# Substitutions in a nanobody directed at a phosphatidylethanolamine-binding protein

An arginine stood out at the target site, offering a long, positively charged side chain in a loop otherwise rich in hydrophobic and neutral residues. The target was a phosphatidylethanolamine-binding protein from Oxyuridae, and the binder was a nanobody of 115 residues. All structures and effects described here were computed, and none was confirmed by experiment.

Target sequence: MSVAASFEIHRITPEIVPIAPIKLLTVTFDNNVQVFRGNLLSPAVVKNKPTVTWDIDYDSYYTLIMIDPDVPSKANPEFRETLHWLVINIPIDEVSKGDLIADFLPSNPSPKTGLHRYVFLLYKQKRKLSNIQPISFEERKCWHAARFAGQNGLGNPIAGNFYQVLL

Starting nanobody: QVQLQESGGGLVQAGGSLRLSCAVSGITFSSFSMYWYRQAPGKQRELVAIISTERLIYYADSAKGRFTISRDNTKNTVYLQMDNLKPEDTAVYYCNALDPEDDYWGQGTQVTVSS

Co-folded model of the target and the binder:
Amino acid sequence: MSVAASFEIHRITPEIVPIAPIKLLTVTFDNNVQVFRGNLLSPAVVKNKPTVTWDIDYDSYYTLIMIDPDVPSKANPEFRETLHWLVINIPIDEVSKGDLIADFLPSNPSPKTGLHRYVFLLYKQKRKLSNIQPISFEERKCWHAARFAGQNGLGNPIAGNFYQVLL
Amino acid sequence: QVQLQESGGGLVQAGGSLRLSCAVSGITFSSFSMYWYRQAPGKQRELVAIISTERLIYYADSAKGRFTISRDNTKNTVYLQMDNLKPEDTAVYYCNALDPEDDYWGQGTQVTVSS
């Protein structure tokens, strides 16, 4: 099954991401734990920043977005979406060399809220982006990846992946 | 060559029980996370339960307290024990096997719960 089919069957598309990515984004947590199209992982496994790589175009910059749309819960997503990570102007696939707009926020297990989807989206930029300010913690709530992409001319995501955590 | 075969469906009265099995061949079963989905007539397919390779378990709200997922890696089989069945549990139930590279589905087994 393609990554696009997984986004559709897990209802990430069209509700959260209008057009699903067609390529799988490689996301690896500590101890070589891979993300693959909705696998269930524990909070301990996903607490540290993952390594993210993709098929690159050498003359391009990329934007990486990680969101949790299931806030406070999947059943009642009043604060959809929480921004967990935002890096822009990434040269090739070297995320650490990009411009950090919001640093990686792990799953913070406050009161148990059921199953959460953690979605990674990769965009190929048309040009280097400027005048984007870092996001405060409060600004991470009710954040909208599709709106950010539209405002910055990013088009549709070219790669993606997601995992699920039971909190 | 890969086959996922669901069984154990059928007609049951409300309050009854069924045990679904999904026998898997042609893959290294212990390397796959196993999922149960269901699809009622006119509705989208929905997730019912997950059992990961690490034996993490999830149940949808509609299944909690009534359904139990388990796996037997020596028999290459995942199970869904369904107790206290209700008419709204009527659906085709599908098993799904997922690993980093592959995603396999069974053809489904019908569960019908009469009032």
């Amino acid at each position: 099954m393609s990554v696009a089919a997984s986004f559709e069957i897990h209802r990430i598309t069209p509700e959260i991401v209008p057009i699903a990515p067609i390529k799988l984004l490689t996301v690896t947590f500590d101890n070589n734990v891979q993300v693959f199209r909705g696998n269930l992982l524990s909070p301990a496994v996903v607490k540290n920043k993952p390594t993210v790589t993709w098929d690159i175009d050498y003359d391009s910059y990329y934007t990486l977005i990680m969101i949790d749309p299931d806030v406070p819960s999947k059943a009642n997503p009043e604060f959809r979406e929480t921004l967990h990570w935002l890096v822009i102007n990434i040269p090739i696939d070297e995320v650490s060399k990009g411009d950090l707009i919001a640093d990686f926020l792990p799953s913070n297990p406050s009161p148990k809220t059921g199953l959460h989807r953690y979605v990674f989206l990769l965009y190929k930029q048309k040009r280097k982006l400027s005048n984007i300010q870092p996001i405060s913690f409060e600004e991470r709530k009710c954040w909208h990846a599709a709106r950010f992409a539209g405002q910055n001319g990013l088009g549709n995501p070219i790669a993606g992946n997601f995992y699920q955590v039971l909190l | 060559q890969v086959q996922l075969q669901e069984s154990g469906g059928g007609l049951v009265q409300a309050g009854g029980s069924l045990r679904l099995s999904c026998a898997v061949s042609g893959i290294t079963f212990s390397s796959f996370s196993m999922y149960w989905y269901r699809q009622a007539p006119g509705k989208q397919r929905e997730l019912v339960a997950i059992i990961s390779t690490e034996r993490l378990i999830y149940y949808a709200d509609s299944a909690k307290g009534r359904f139990t997922i388990s796996r037997d890696n020596t028999k290459n089989t995942v199970y869904l024990q369904m107790d206290n069945l209700k008419p709204e549990d009527t659906a085709v139930y599908y098993c799904n096997a997922l690993d980093p590279e592959d995603d396999y589905w069974g053809q489904g087994t019908q569960v019908t719960v009469s009032s």

Residues were numbered sequentially along each chain, without an antibody numbering scheme. In the starting model, the binder's CDR3 lay along target Q34, F36 and R37, while CDR2 packed against target L40, L41, S42, L115 and L166. Binder Y35, in CDR1, hydrogen-bonded to the backbone of target G38. Binder framework residues Y37 and Q44 formed hydrogen bonds with target H10 and R11, respectively, and binder W105 rested on target M1 and I9. Each mutant was built from the current lead, initially this design, and compared with it.

## 1. S to G at position 52

The variant with S to G at position 52, in CDR2, was predicted to bind the target worse. Both residues only grazed target L40. However, binder I50 moved from target L40 to L115, and binder L56 lost target L41 and S42, suggesting that glycine loosened the loop.

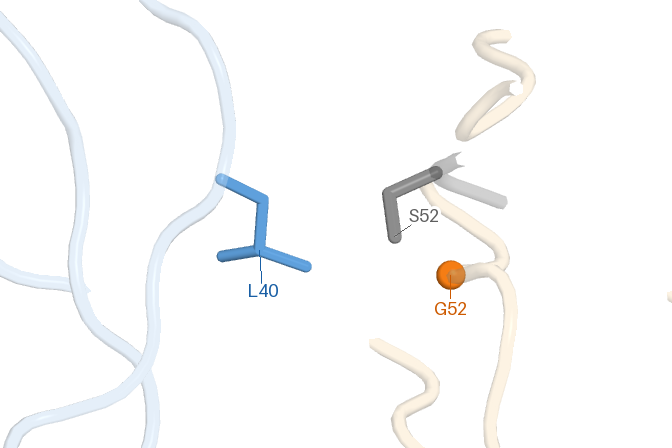
S to G at binder position 52 beside target L40, with the old side chain gray, the new one orange and target residues blue. These views use one predicted model apiece and draw its polar contacts as dashes; the text goes by what most predictions agree on, which may be fewer bonds.

## 2. E to Q at position 101

With E to Q at position 101, in CDR3, the mutant behaved in the model as a compromised binder. Neither side chain made more than marginal contact with target R37, and binder I50 lost its packing on target L40. Removing a negative charge near the arginine may have cost some electrostatic attraction.

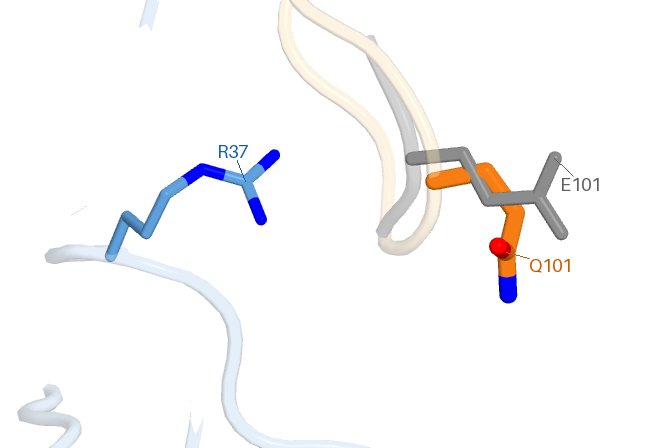
E to Q at binder position 101, shown with target R37.

## 3. D to P at position 99

Predicted binding after D to P at position 99, in CDR3, was much weaker. The aspartate had hydrogen-bonded through its backbone to target R37, whereas the mutant could not be placed with confidence. Proline restricts the backbone and lacks an amide hydrogen, either of which could have disrupted this pairing.

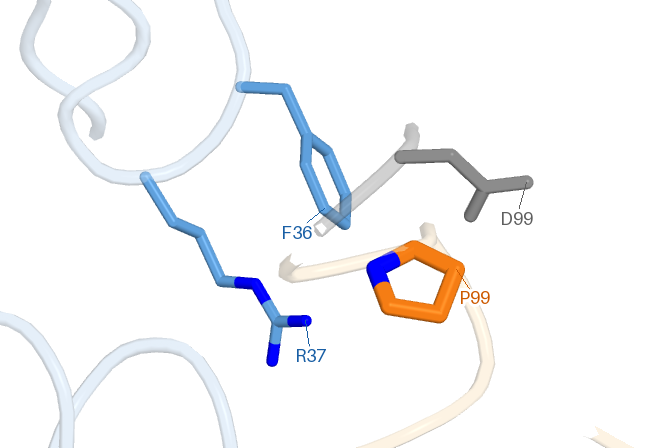
D to P at binder position 99, near target F36 and R37.

## 4. L to F at position 56

The binder bearing L to F at position 56, in CDR2, was computed to underperform the current lead by a wide margin. Leucine had packed on target L40, L41 and S42, but phenylalanine found no consistent contact. The rigid ring probably fitted this surface poorly.

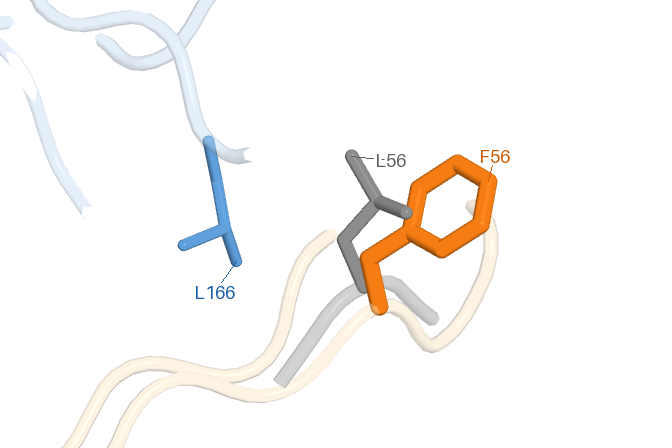
L to F at binder position 56 with target L166, the old binder superposed on the new pose.

## 5. D to G at position 99

The variant with D to G at position 99 was predicted to bind better and became the current lead. The backbone hydrogen bond to target R37 gave way to a faint contact with target F36. Binder L98 gained packing on target N39, and binder D103 formed a salt bridge with target R37, although binder I50 lost target L40 and binder L56 lost target L41 and S42. Given the proline result, backbone freedom here plausibly helped CDR3 settle against the target.

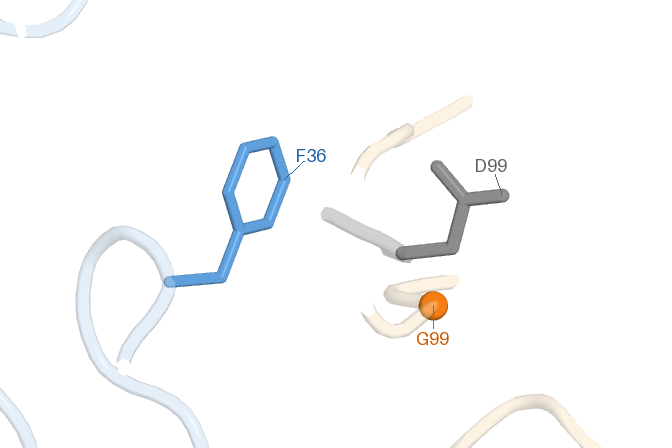
D to G at binder position 99, beside target F36.

## 6. L to W at position 56

With L to W at position 56, the mutant behaved in the model as a severely compromised binder. Although leucine now only brushed target L40, tryptophan left the complex without a reliable pose. As with phenylalanine, aromatic bulk appeared unsuitable here.

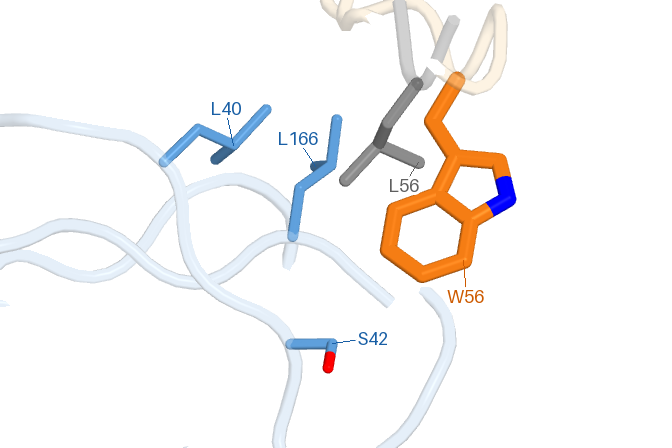
L to W at binder position 56, with target L40, S42 and L166.

## 7. P to G at position 100

Predicted binding after P to G at position 100, in CDR3, was much weaker. Both residues lay only lightly against target Q34 and F36, so contacts did not explain the loss. A second glycine next to binder G99 may have left the loop too flexible.

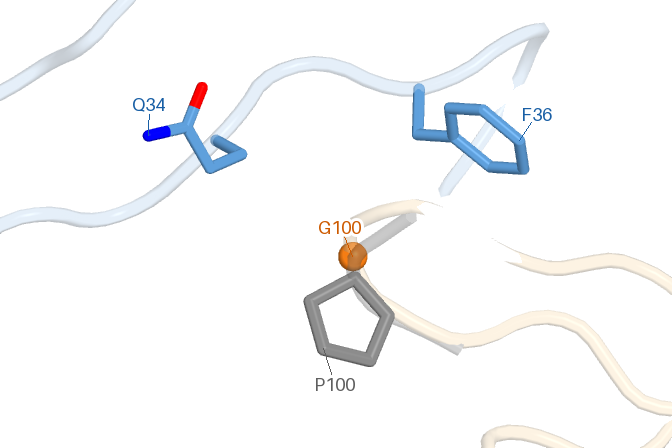
P to G at binder position 100, next to target Q34 and F36.

## 8. Y to F at position 58

The binder bearing Y to F at position 58, in CDR2, underperformed the current lead in the prediction. Both rings packed on target L115 and L166. The hydroxyl therefore seemed to contribute something that the contacts did not reveal.

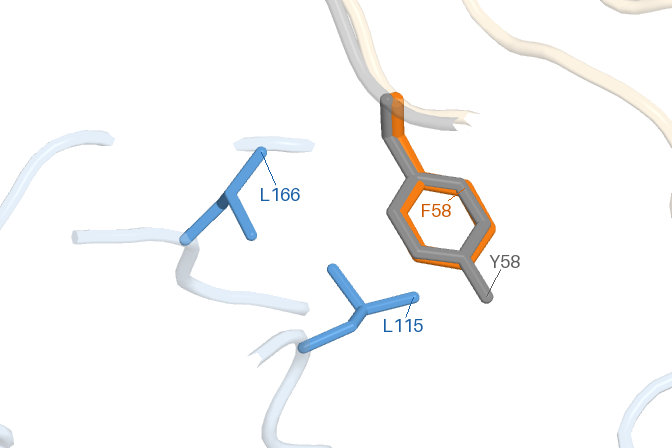
Y to F at binder position 58, with target L115 and L166.

## 9. Y to L at position 35

The variant with Y to L at position 35, in CDR1, was predicted to bind worse. Tyrosine's hydrogen bond to the backbone of target G38 disappeared, and leucine made no lasting contact. A purely hydrophobic side chain may have been a poor neighbour for the polar backbone of this target loop.

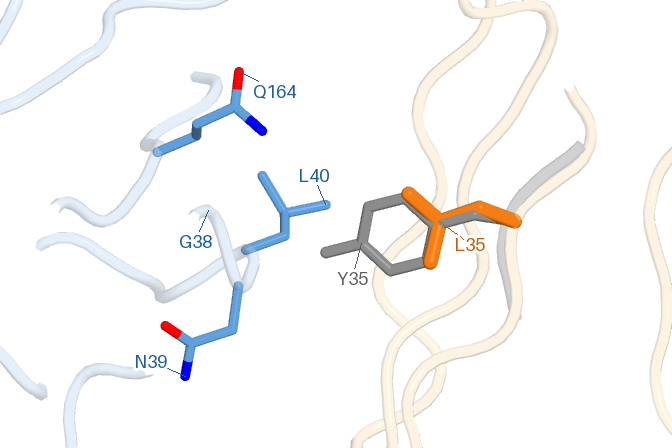
Y to L at binder position 35, with target G38, N39, L40 and Q164.

## 10. D to E at position 103

With D to E at position 103, in CDR3, the mutant behaved computationally as a greatly compromised binder. Glutamate kept the salt bridge to target R37 and added packing on target M1, so the contacts gave no reason for the decline. The longer side chain may have strained the local geometry.

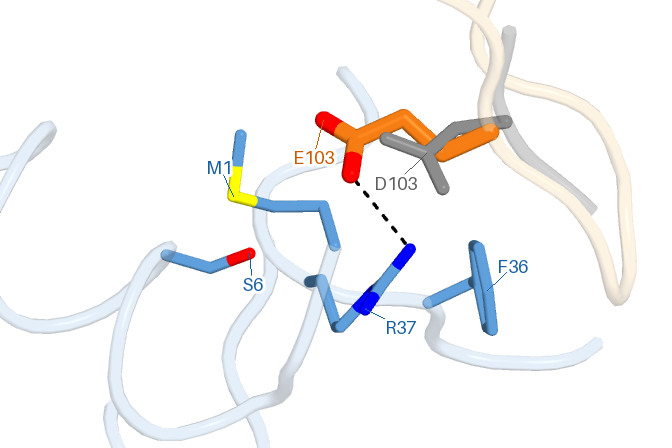
D to E at binder position 103, among target M1, S6, F36 and R37.

## 11. L to N at position 56

Modelled binding after L to N at position 56 was weaker. In place of leucine's slight contact with target L40, asparagine packed on target L166 and hydrogen-bonded to its backbone. Binder I50 also gained target L115, and binder L98 gained target G38. These additions apparently reflected a shifted, less favorable fit.

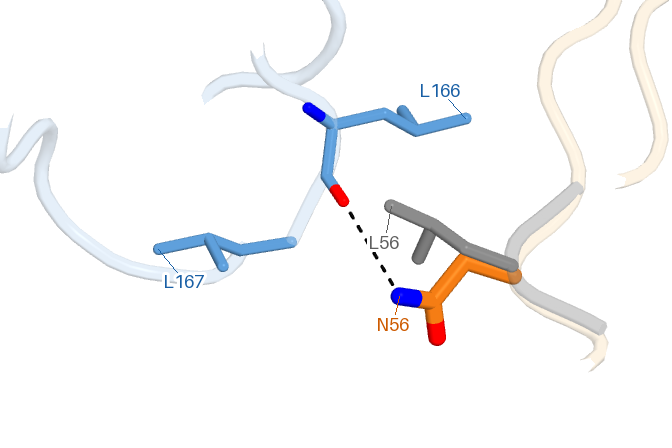
L to N at binder position 56 with target L166 and L167, the old binder superposed on the new pose.

## 12. P to L at position 100

The binder bearing P to L at position 100 was predicted to underperform the current lead. Leucine, like proline, only skimmed target Q34 and F36, while binder I50 regained target L40 and binder L56 regained target S42. Together with the larger loss for glycine, this suggested that proline mainly served to shape the loop.

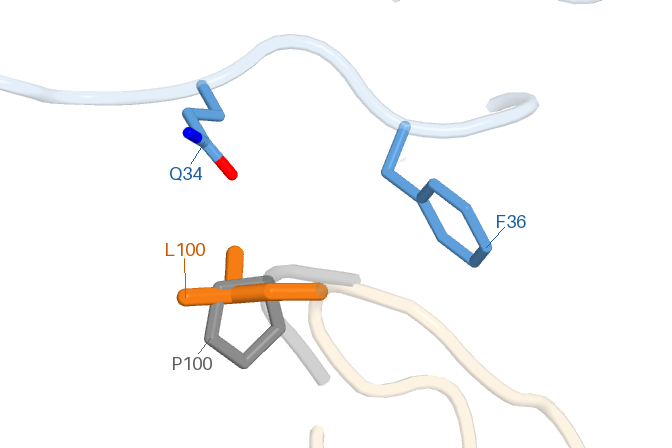
P to L at binder position 100, next to target Q34 and F36.

## 13. D to F at position 103

The variant with D to F at position 103 was expected to bind worse. The salt bridge was replaced by glancing contacts with target S2, A5, S6 and R37, and binder W105 lost target M1, although CDR2 recovered its packing on target L40, L41 and S42. Since glutamate had fared even worse, aspartate's short side chain probably mattered, beyond its charge alone.

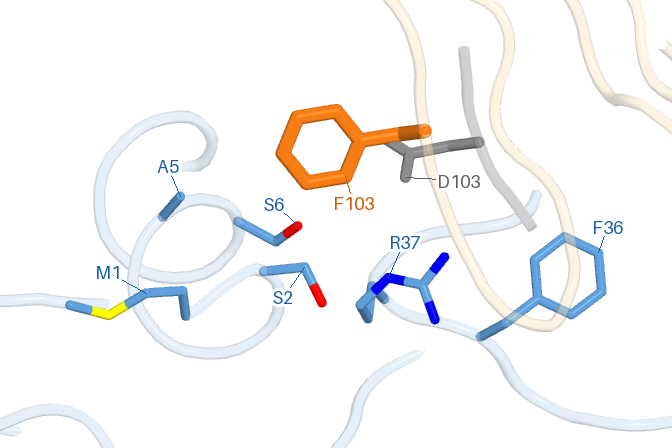
D to F at binder position 103, among target M1, S2, A5, S6, F36 and R37.

## 14. I to L at position 57

With I to L at position 57, in CDR2, the mutant behaved in the model as a poorer binder. Both isomers scarcely reached target L166, and binder Y35 gained a hydrogen bond to the backbone of target L40. The contacts left the decline unexplained.

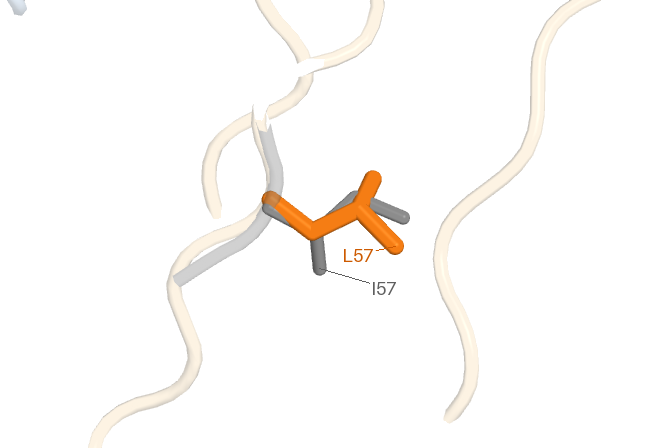
I to L at binder position 57, with no target residue close enough to be drawn.

## 15. E to D at position 101

Predicted binding after E to D at position 101 was about the same, and the current lead was retained. Either acid made only slight contact with target F36. Alongside the earlier loss with glutamine, this suggested that charge counted for more than length here.

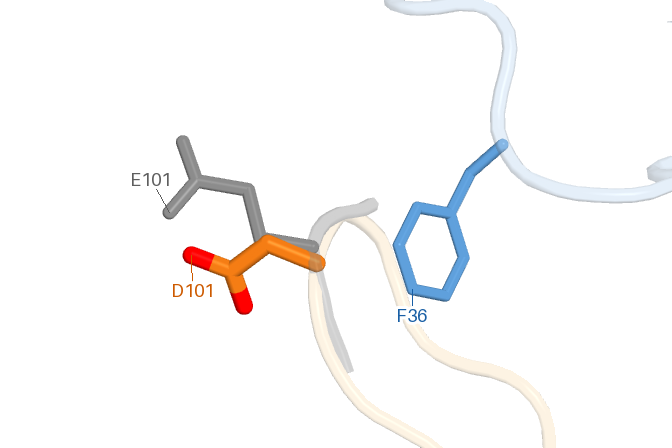
E to D at binder position 101, near target F36.

## 16. S to Q at position 33

The binder bearing S to Q at position 33, in CDR1, was predicted to outperform the current lead and replaced it. Serine had made no stable contact, whereas glutamine packed on target N39 and L40 and hydrogen-bonded to the L40 backbone. Binder I50 regained target L40, and binder L56 packed on target L41 and S42, although binder D103 lost its salt bridge. The longer polar side chain evidently spanned a gap that serine could not.

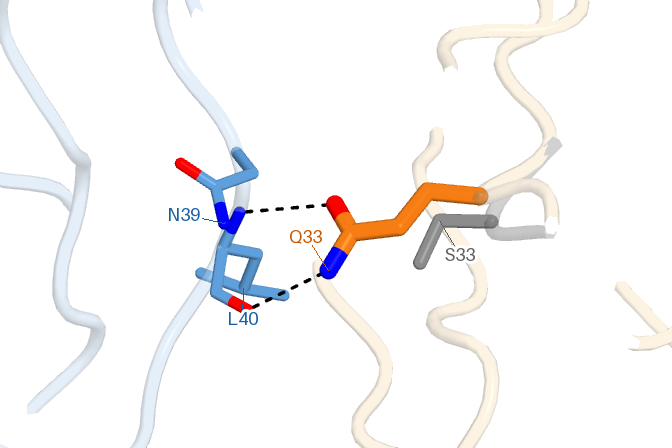
S to Q at binder position 33, with target N39 and L40.

## 17. Y to E at position 35

The variant with Y to E at position 35 was computed to bind better and became the current lead. The hydrogen bond to target G38 was lost, glutamate made no persistent contact, and binder Q33 stopped packing on target L40. Contacts thus did not account for the gain. Glutamate may have suited the polar surroundings better than leucine, but only glutamate was tested alongside binder Q33.

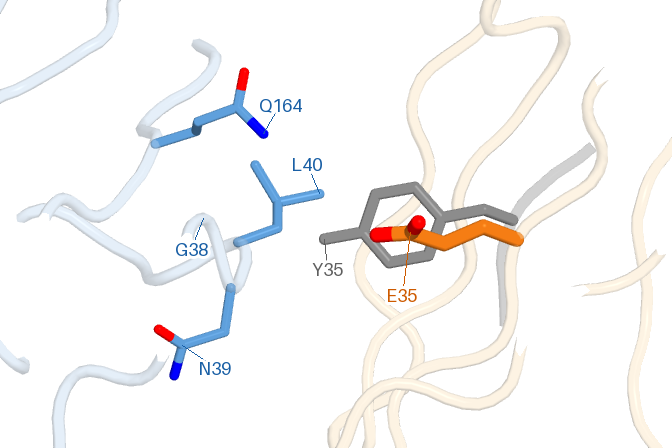
Y to E at binder position 35, with target G38, N39, L40 and Q164.

## 18. S to F at position 52

With S to F at position 52, the mutant behaved in the model as a compromised binder. Serine's marginal contact with target L40 vanished, and binder L56 lost target L41. Since glycine had also been unfavorable, a small polar residue seemed to support CDR2 best.

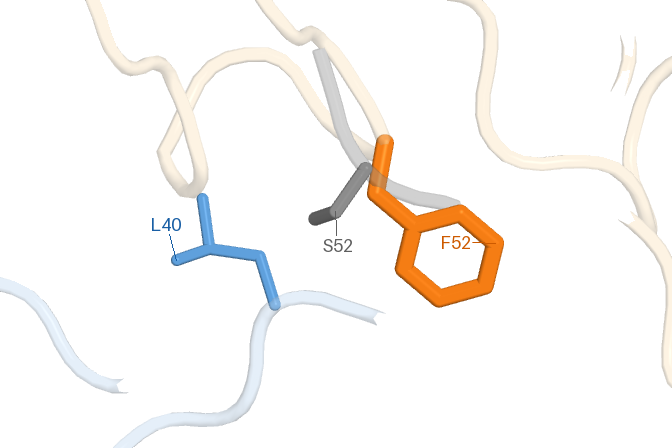
S to F at binder position 52, near target L40.

## What the target favored

The best design carried D to G at position 99, S to Q at position 33 and Y to E at position 35. It was predicted to bind far better than the starting nanobody, with a confidently modelled interface.

Final nanobody: QVQLQESGGGLVQAGGSLRLSCAVSGITFSSFQMEWYRQAPGKQRELVAIISTERLIYYADSAKGRFTISRDNTKNTVYLQMDNLKPEDTAVYYCNALGPEDDYWGQGTQVTVSS

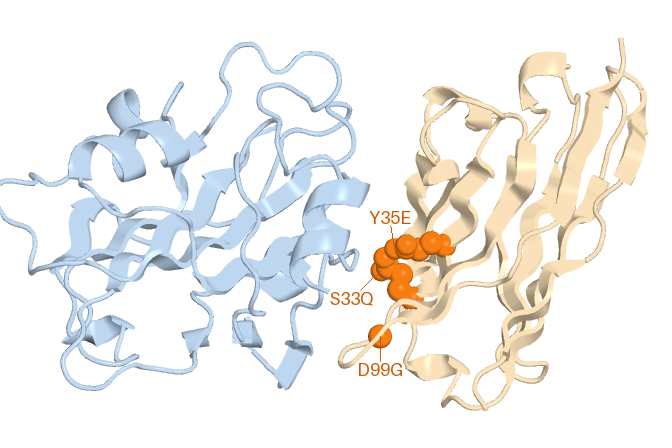
The whole final complex, with the target pale blue, the binder pale orange and the side chains that differ from the start as orange spheres.

The predictions favored a binder that followed the target loop from F36 to S42. In CDR3, flexible G99 and rigid P100 hydrogen-bonded through their backbones to target R37, while L98 packed on target F36, R37 and N39. In CDR1, the long polar Q33 reached target N39 and the L40 backbone. In CDR2, aliphatic I50 and L56 together covered target L40 to S42, and tyrosine at 58 lay on target L115 and L166. Near the target's N terminus, binder D103, Y37 and Q44 engaged M1, I9 and R11, respectively.

At binder positions with little direct contact, the models preferred glutamate at 35, serine at 52, isoleucine at 57 and an acid at 101. They most strongly disfavored aromatic rings at 56, proline at 99, glycine at 100 and glutamate at 103. An added hydrogen bond or a preserved salt bridge did not by itself signal stronger predicted binding.